# Designing a minibinder against an XRE family regulator

The target was an XRE family transcriptional regulator from Lachnospiraceae: MKNRILKIRKDNKLTQDAFAERLNLSKNFVWMLEKGERIASDRTIADICREFSVNERWIRTGEGEMYKEIEDEVAEVVSELLEESNPFYDLIIGIMETYQGLDSKSQELLKNSAQRLLDNLKKRD

The starting binder had 64 residues: PPPPAFSTARIARVVERQGRRLRRRGPALAERGDHLDQFAAIVRDLPPFDSPSEFVRFVAEMAQ

Here is the predicted structure of the unmutated complex.
């Protein structure tokens, strides 16, 4: 299990700090899980699998596919929008290329503007 | 059970999955995978969308 937890973190290109933050865990607890000095509880396993879309059988036993197939209708719509042939995918990539070129202060302003933009869209409806 | 609004956590997980798929196809797509991960992080911090069309409009307006 410890090696598969490490694989999830590395595959997602996260530091131990970032991985812990996404799971509401301490960095030290993540370090202990990856060293095998702690065994992940059923709740921690469920949180990892939910956060990273990992199959619980795979994380527990190593059997089967690492990642879940997402079966709900919402996830299917998003997956179609993210197909490389979809102009919507190109739009997202273009936005993120611009975002990456901004300094940290401008990136934070853009995040705050995104929240205001969504609030404004909800008001129109 | 809570009805799934167009959950930002669920959207972010799907976006992250696509980023991993791109990285696995080769190093030429790794940067695009990183861009999707950054987008997922932004989306995860947003309140839930009311519909798929609201998500699409949001992204279109962000691009302007």
């Amino acid at each position: 299990m410890k090696n598969r937890i490490l694989k999830i973190r590395k595959d997602n290109k996260l530091t131990q700090d970032a991985f812990a933050e996404r799971l509401n865990l301490s960095k030290n607890f993540v370090w202990m899980l990856e060293k095998g000095e702690r065994i992940a509880s059923d709740r921690t396993i469920a949180d990892i699998c939910r956060e990273f879309s990992v199959n619980e059988r795979w994380i527990r036993t190593g059997e089967g596919e690492m990642y879940k197939e997402i079966e709900d209708e919402v996830a299917e719509v998003v997956s179609e929008l993210l197909e490389e042939s979809n102009p919507f995918y190109d739009l997202i990539i273009g936005i993120m290329e611009t975002y990456q070129g901004l300094d940290s202060k401008s990136q934070e302003l853009l995040k705050n503007s995104a929240q205001r933009l969504l609030d404004n869209l909800k008001k129109r409806d | 059970p809570p009805p799934p609004a167009f959950s930002t956590a669920r959207i972010a997980r799907v976006v992250e999955r696509q980023g991993r798929r791109l990285r696995r196809r080769g190093p030429a797509l790794a940067e695009r995978g990183d861009h999707l991960d950054q987008f997922a992080a932004i989306v995860r911090d947003l309140p839930p969308f009311d519909s798929p069309s609201e998500f699409v409009r949001f992204v279109a307006e962000m691009a302007q």

The binder's three helices lay against a mostly helical site. Helix 1 met target Val78 and Leu82, helix 2 covered target Ile93 and Met96, and helix 3 reached from target Phe88 to Leu118 and the charged residues beyond it.

All structures and binding outcomes here were predicted by a model, not measured. Each variant mutated the baseline, meaning the best binder so far.

## The central helix and the target's C-terminal end

The first variant was D34N/F39Y/F49H/V56I. Asp34 had paired with target Lys13, while Phe39 touched target Ile92 and Met96, Phe49 target Leu118, and Val56 target Leu81 and Phe88. It scored far below the baseline and could not be placed reliably. A hydroxyl in the nonpolar surroundings of position 39 was one possible cause.

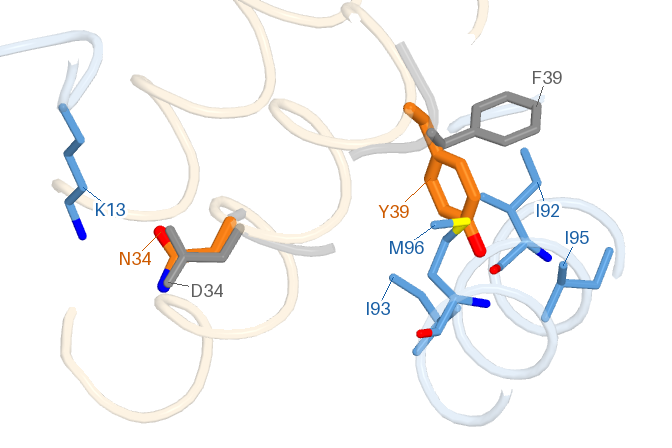
F39Y and D34N near target Lys13, Ile92 and Met96, with old side chains gray, new ones orange and target residues blue. Here and below, any dashes link polar atoms that lie close in one sampled model; the text goes by what most predictions agree on, which may be fewer bonds.

E54Q changed a glutamate that rested on target Leu118 and formed a salt bridge with Lys122, but also sat near the target's acidic Asp125. The mutation was predicted to be helpful and entered the baseline. Gln54 kept the leucine contact and hydrogen-bonded to Asp125. Replacing repulsion with a hydrogen bond probably outweighed the lost salt bridge.

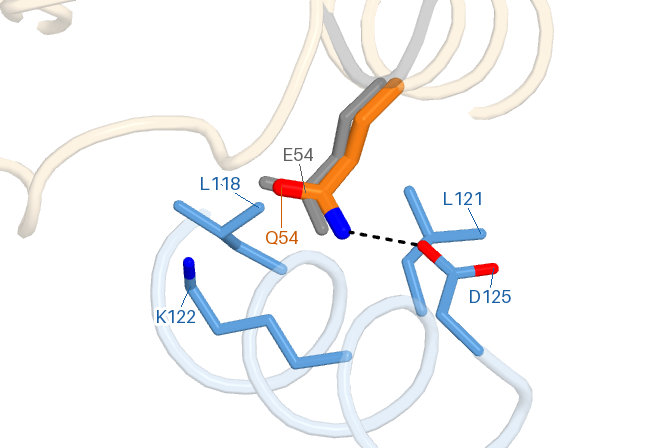
E54Q beside target Leu118, Lys122 and Asp125.

P47L/F58H altered Pro47, which lay on target Leu118, and Phe58, which nestled among target Ala114, Leu117, Leu118 and Leu121. The pair came out far behind in the prediction, with no dependable binding mode. Polar histidine probably suited the leucines poorly, although losing proline may also have loosened the loop.

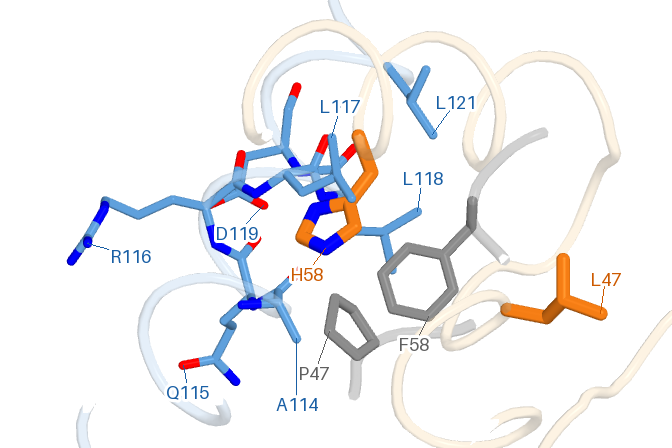
F58H and P47L with target Leu117, Leu118 and Leu121.

In L29K/L36A/Q38F/M62I, Leu29 and Gln38 had only grazed the target, whereas Leu36 touched its Ile93 and Met62 its Ile95. The set was predicted to be very harmful, and no clear complex emerged. Shortening residue 36 or branching residue 62 could have spoiled the hydrophobic fit.

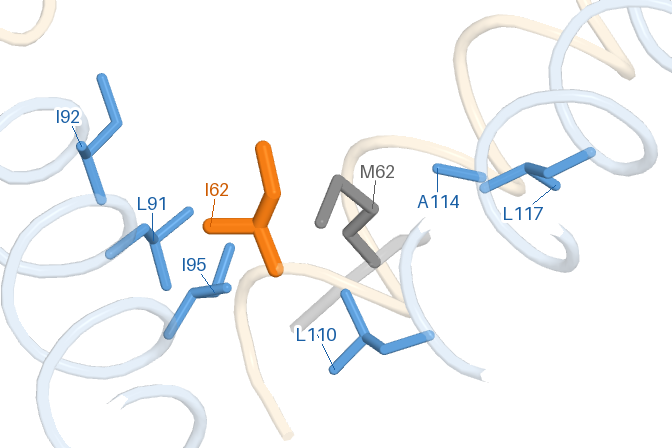
M62I near target Leu91, Ile95 and Ala114.

R13A/Q54E removed an arginine that hydrogen-bonded to the backbone of target Arg50, along with the amide bonded to target Asp125. It scored far below the baseline, its placement uncertain. Renewed repulsion was plausible, but the starting design had accommodated Glu54, so losing Arg13 probably mattered too.

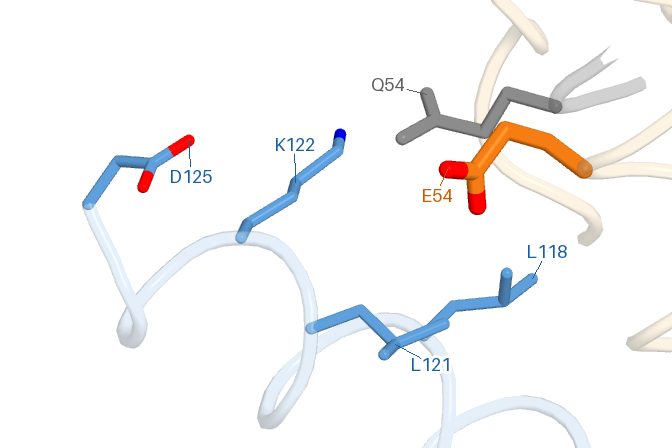
Q54E beside target Lys122 and Asp125.

F39I alone replaced the ring lying against target Ile92 and Met96. It was predicted to be strongly harmful, leaving no trustworthy pose. Because isoleucine is also nonpolar, hydrophobicity alone seemed insufficient: the site probably needed phenylalanine's reach and flat shape.

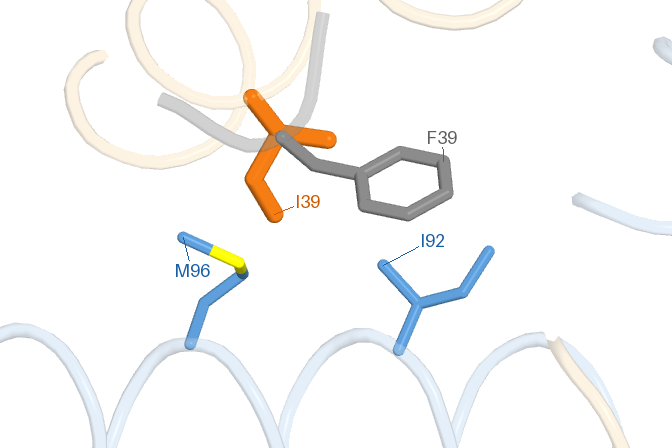
F39I with target Ile92 and Met96.

## The loops and flanking helices

F6I/Q38I/D50Q/R57S changed the ring on target Val74, Val77 and Val78, the peripheral Gln38, and two residues that formed salt bridges, Asp50 with target Lys122 and Arg57 with target Asp125. The variant fell far behind in the prediction and lacked a settled position. Lost packing, lost charge pairs or both could have been responsible.

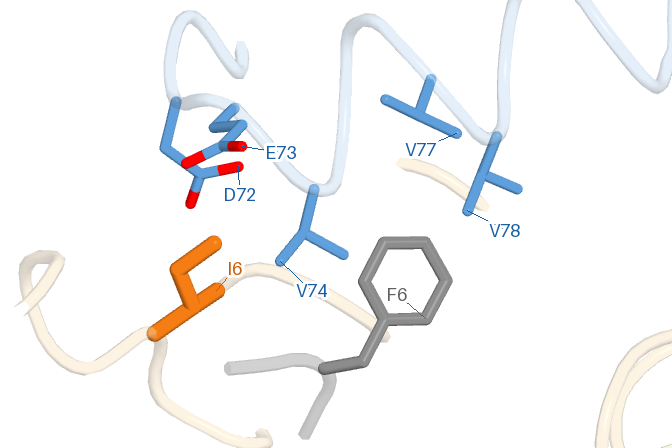
F6I near target Val74, Val77 and Val78.

In Q18L/G19A/Q54E/Q64R, Gln18 had touched target Leu82 and Gln54 target Leu118 and Asp125; the other two had no consistent partner. It scored far below the baseline, with no reliable contacts to inspect. Returning an acid to position 54 may have contributed.

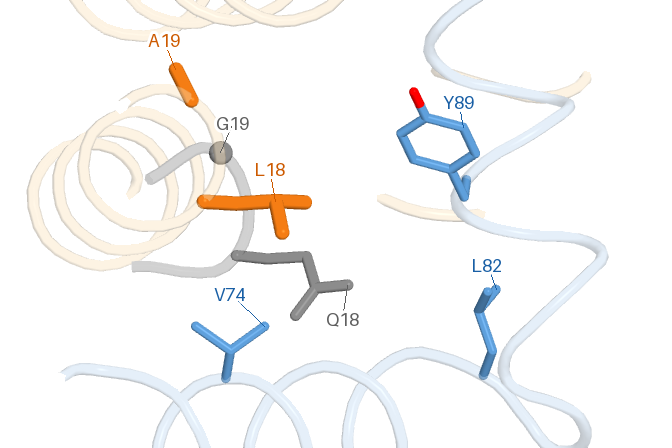
Q18L and G19A with target Val74, Leu82 and Tyr89.

E16K/R25F/D37Y/F58K replaced Glu16 and Arg25, paired respectively with target Arg22 and Glu84, plus Asp37, which brushed target Asn12, and the leucine-facing Phe58. The combination was predicted to be very harmful and gave no credible arrangement. Burying lysine among leucines was a likely cost, on top of the lost salt bridges.

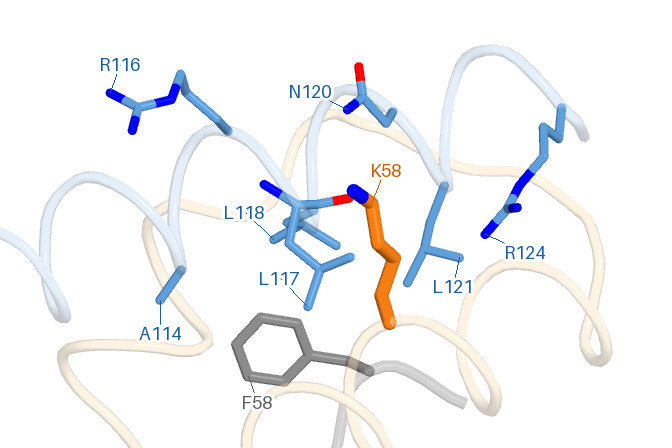
F58K among target Leu117, Leu118 and Leu121.

Q54Y/M62F put rings in place of the glutamine bonded to target Asp125 and the methionine on target Ile95. It came out far behind, and the model could not position it with confidence. Either rigid ring may have fitted poorly where a flexible chain had been.

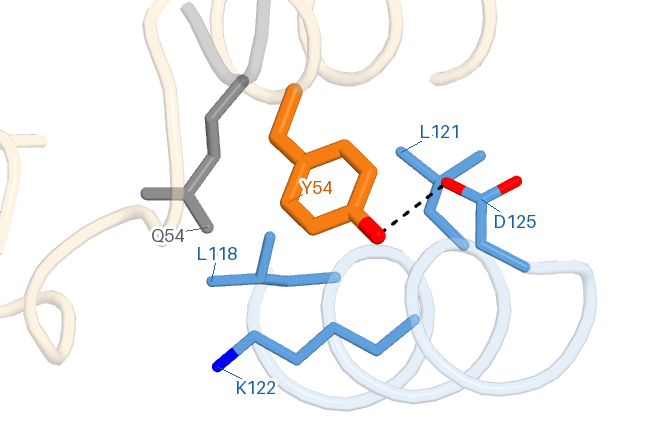
Q54Y beside target Leu118, Lys122 and Asp125.

## Around target Met96 and the valine patch

P1N/H35L changed Pro1, which had no lasting target contact, and His35, which lay against target Ile93, Met96, Glu97 and Gln100 and hydrogen-bonded to the last. The variant came out ahead in the prediction, and both mutations were kept. Leu35 retained those neighbours without the hydrogen bond, while binder Arg17 traded contact with target Ile70 for a salt bridge to Glu69. Better nonpolar packing by leucine was the likeliest explanation, though it was not tested alone.

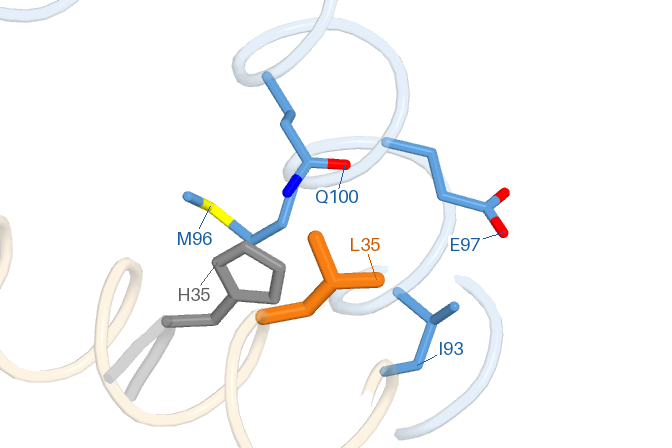
H35L against target Ile93, Met96, Glu97 and Gln100.

F6W/Q18K/V56I/A60E followed. In this baseline Phe6 touched target Val74 and Val78, Gln18 target Leu82, and Val56 target Leu81 and Phe88, while Ala60 skimmed target Leu91. The variant scored above the baseline and replaced it. Trp6 also reached target Val77, Lys18 added a salt bridge to target Glu84, and Ile56 and Glu60 kept the old neighbours. Elsewhere, Gln54 gained a hydrogen bond to target Lys122, and helix 1 lost some contacts, including the Arg17 salt bridge. The larger ring and new charge pair plausibly helped, but their shares could not be separated.

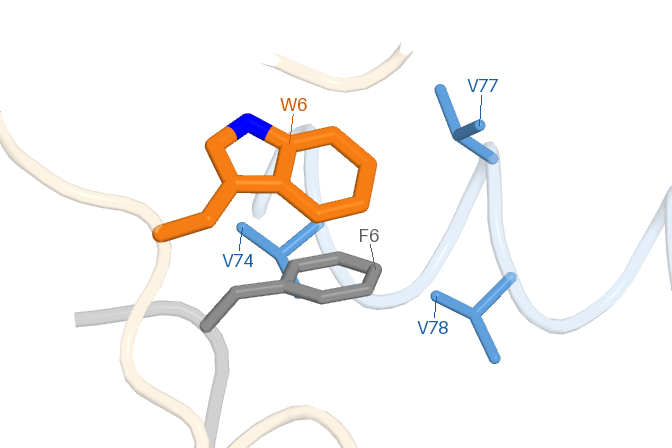
F6W against target Val74, Val77 and Val78.

## The rim and the charged contacts

E16K/L22M involved Glu16, by now without a regular partner, and Leu22, in slight contact with target Glu84 and Tyr89. It was predicted to be very harmful and yielded no convincing complex. The baseline's contacts did not explain this.

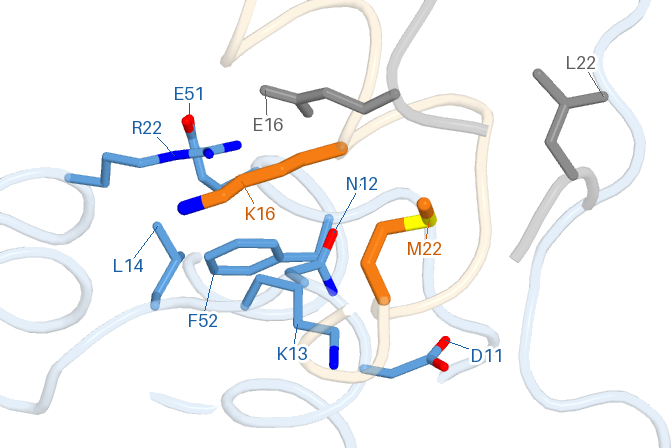
L22M and E16K with target Lys13, Arg22 and Glu51.

E16I/Q54F changed the same free glutamate and the glutamine that hydrogen-bonded to target Lys122 and Asp125. The pair scored far below the baseline, with no secure placement. Phenylalanine could make neither bond, which may account for some of the drop.

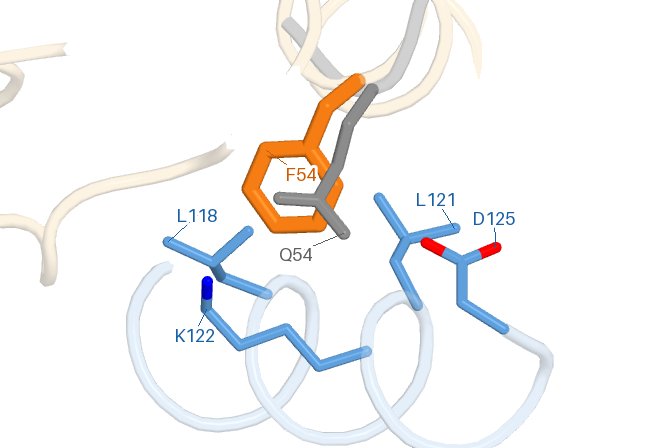
Q54F near target Leu118, Lys122 and Asp125.

L22P/Q38N/F39Y/E61P altered the marginal Leu22 and Gln38, Phe39 on target Ile92 and Met96, and Glu61, which touched target Leu117 and paired with Arg124. It came out far behind in the prediction, its pose unresolved. Prolines probably disrupted helices 1 and 3, so the tyrosine could not be judged separately.

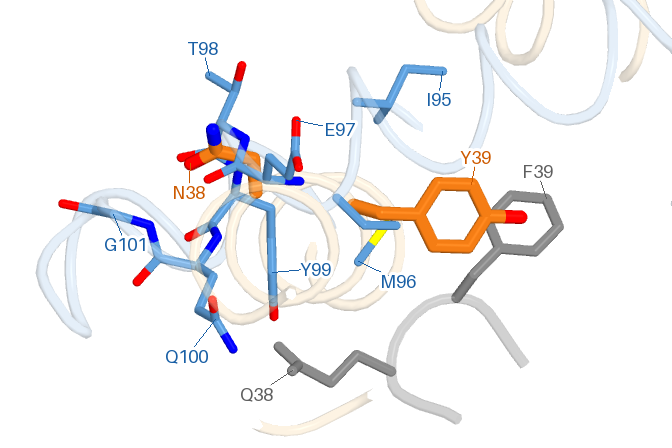
F39Y and Q38N near target Met96, Tyr99 and Gln100.

W6Q/E16W/V59I/E61L replaced Trp6 on the target's valines, the unpartnered Glu16, Val59 on target Phe88, and Glu61 beside target Arg124. The set was predicted to be strongly harmful, and its contacts were uncertain. Giving up both aromatic packing and a salt bridge offered a possible reason.

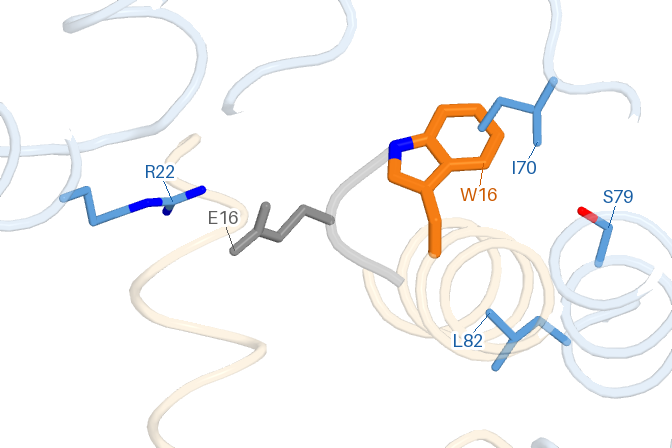
E16W with target Arg22, Ile70, Ser79 and Leu82.

Q54D/E61W changed the binder's hydrogen-bond partner for target Lys122 and Asp125 and its salt-bridge partner for target Arg124. It scored far below the baseline. Asp54 made no persistent contact, and Trp61 kept only target Leu117. Binder Val59 and Ala63 gained contact with target Leu91, apparently too little to offset the lost polar interactions.

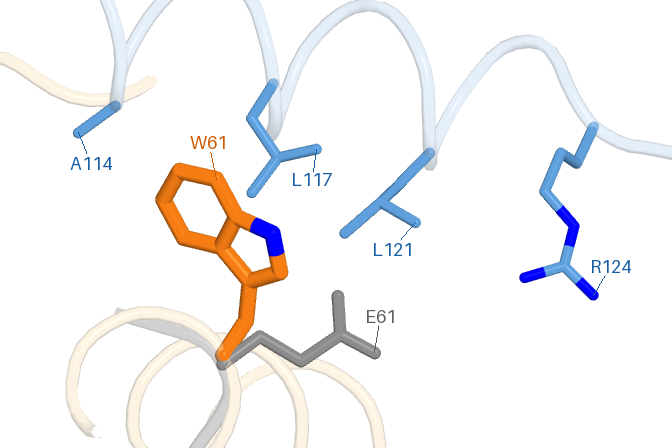
E61W beside target Leu117, Leu121 and Arg124.

K18Y exchanged the lysine that lay on target Leu82 and paired with Glu84. It came out behind in the prediction, though by a smaller margin than the previous variant. Tyr18 kept Leu82 and hydrogen-bonded to the backbone of target Ser79, but lost Glu84, suggesting that the charge pair was worth more.

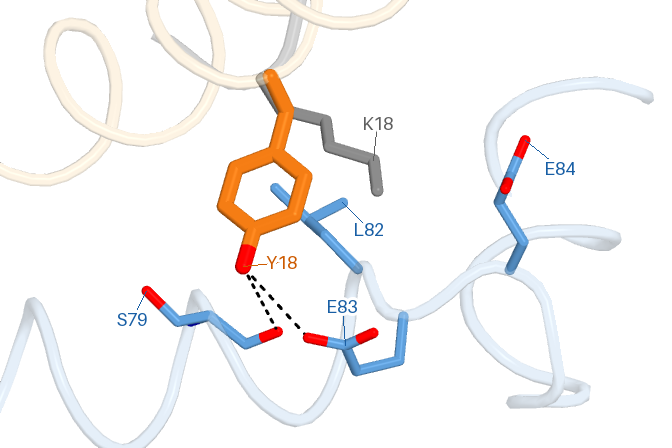
K18Y with target Ser79, Leu82 and Glu84.

R23W/Q38M changed Arg23, which had no stable target contact, and Gln38, at the fringe of target Met96, Tyr99 and Gln100. It scored far below the baseline and had no well-defined pose. Such sparse contacts left the result unexplained.

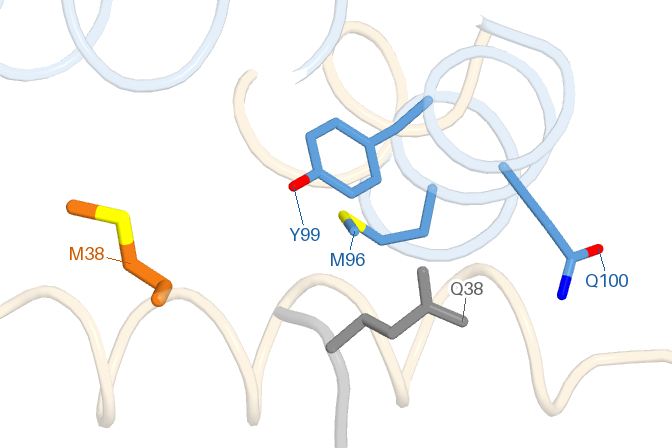
Q38M near target Met96, Tyr99 and Gln100.

## The whole interface

The best design carried P1N/F6W/Q18K/H35L/E54Q/V56I/A60E and scored far above the start, with a confidently predicted interface.

Its sequence was: NPPPAWSTARIARVVERKGRRLRRRGPALAERGDLLDQFAAIVRDLPPFDSPSQFIRFVEEMAQ

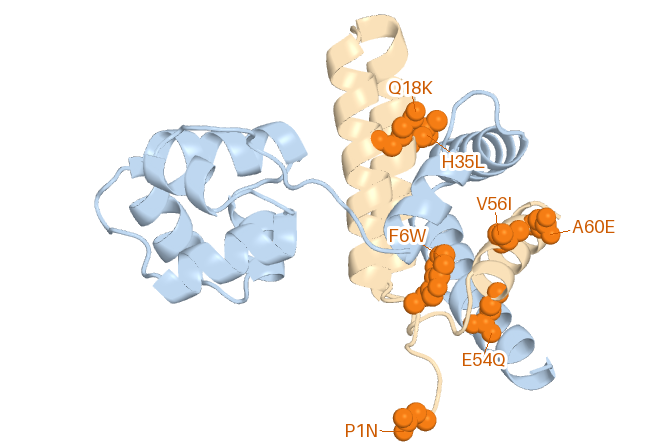
The final complex, with the target pale blue, the binder pale orange and side chains that differ from the start as orange spheres.

The predictions favored a hydrophobic core, with binder Phe39 on target Ile92 and Met96, Leu35 beside it, Phe58 among the target's C-terminal leucines, and a large aromatic residue at binder position 6 over the valine patch. At the edges, they favored a neutral amide at position 54 facing target Lys122 and Asp125, lysine at 18 for target Glu84, and probably glutamate at 61 for target Arg124. Single mutations supported the preferences at 18, 39 and 54; the others rested on combined changes.

They disfavored isoleucine at 39 and tyrosine at 18. Less certainly, they also argued against polar residues at 58, acids or rings at 54, and prolines within the binder's helices.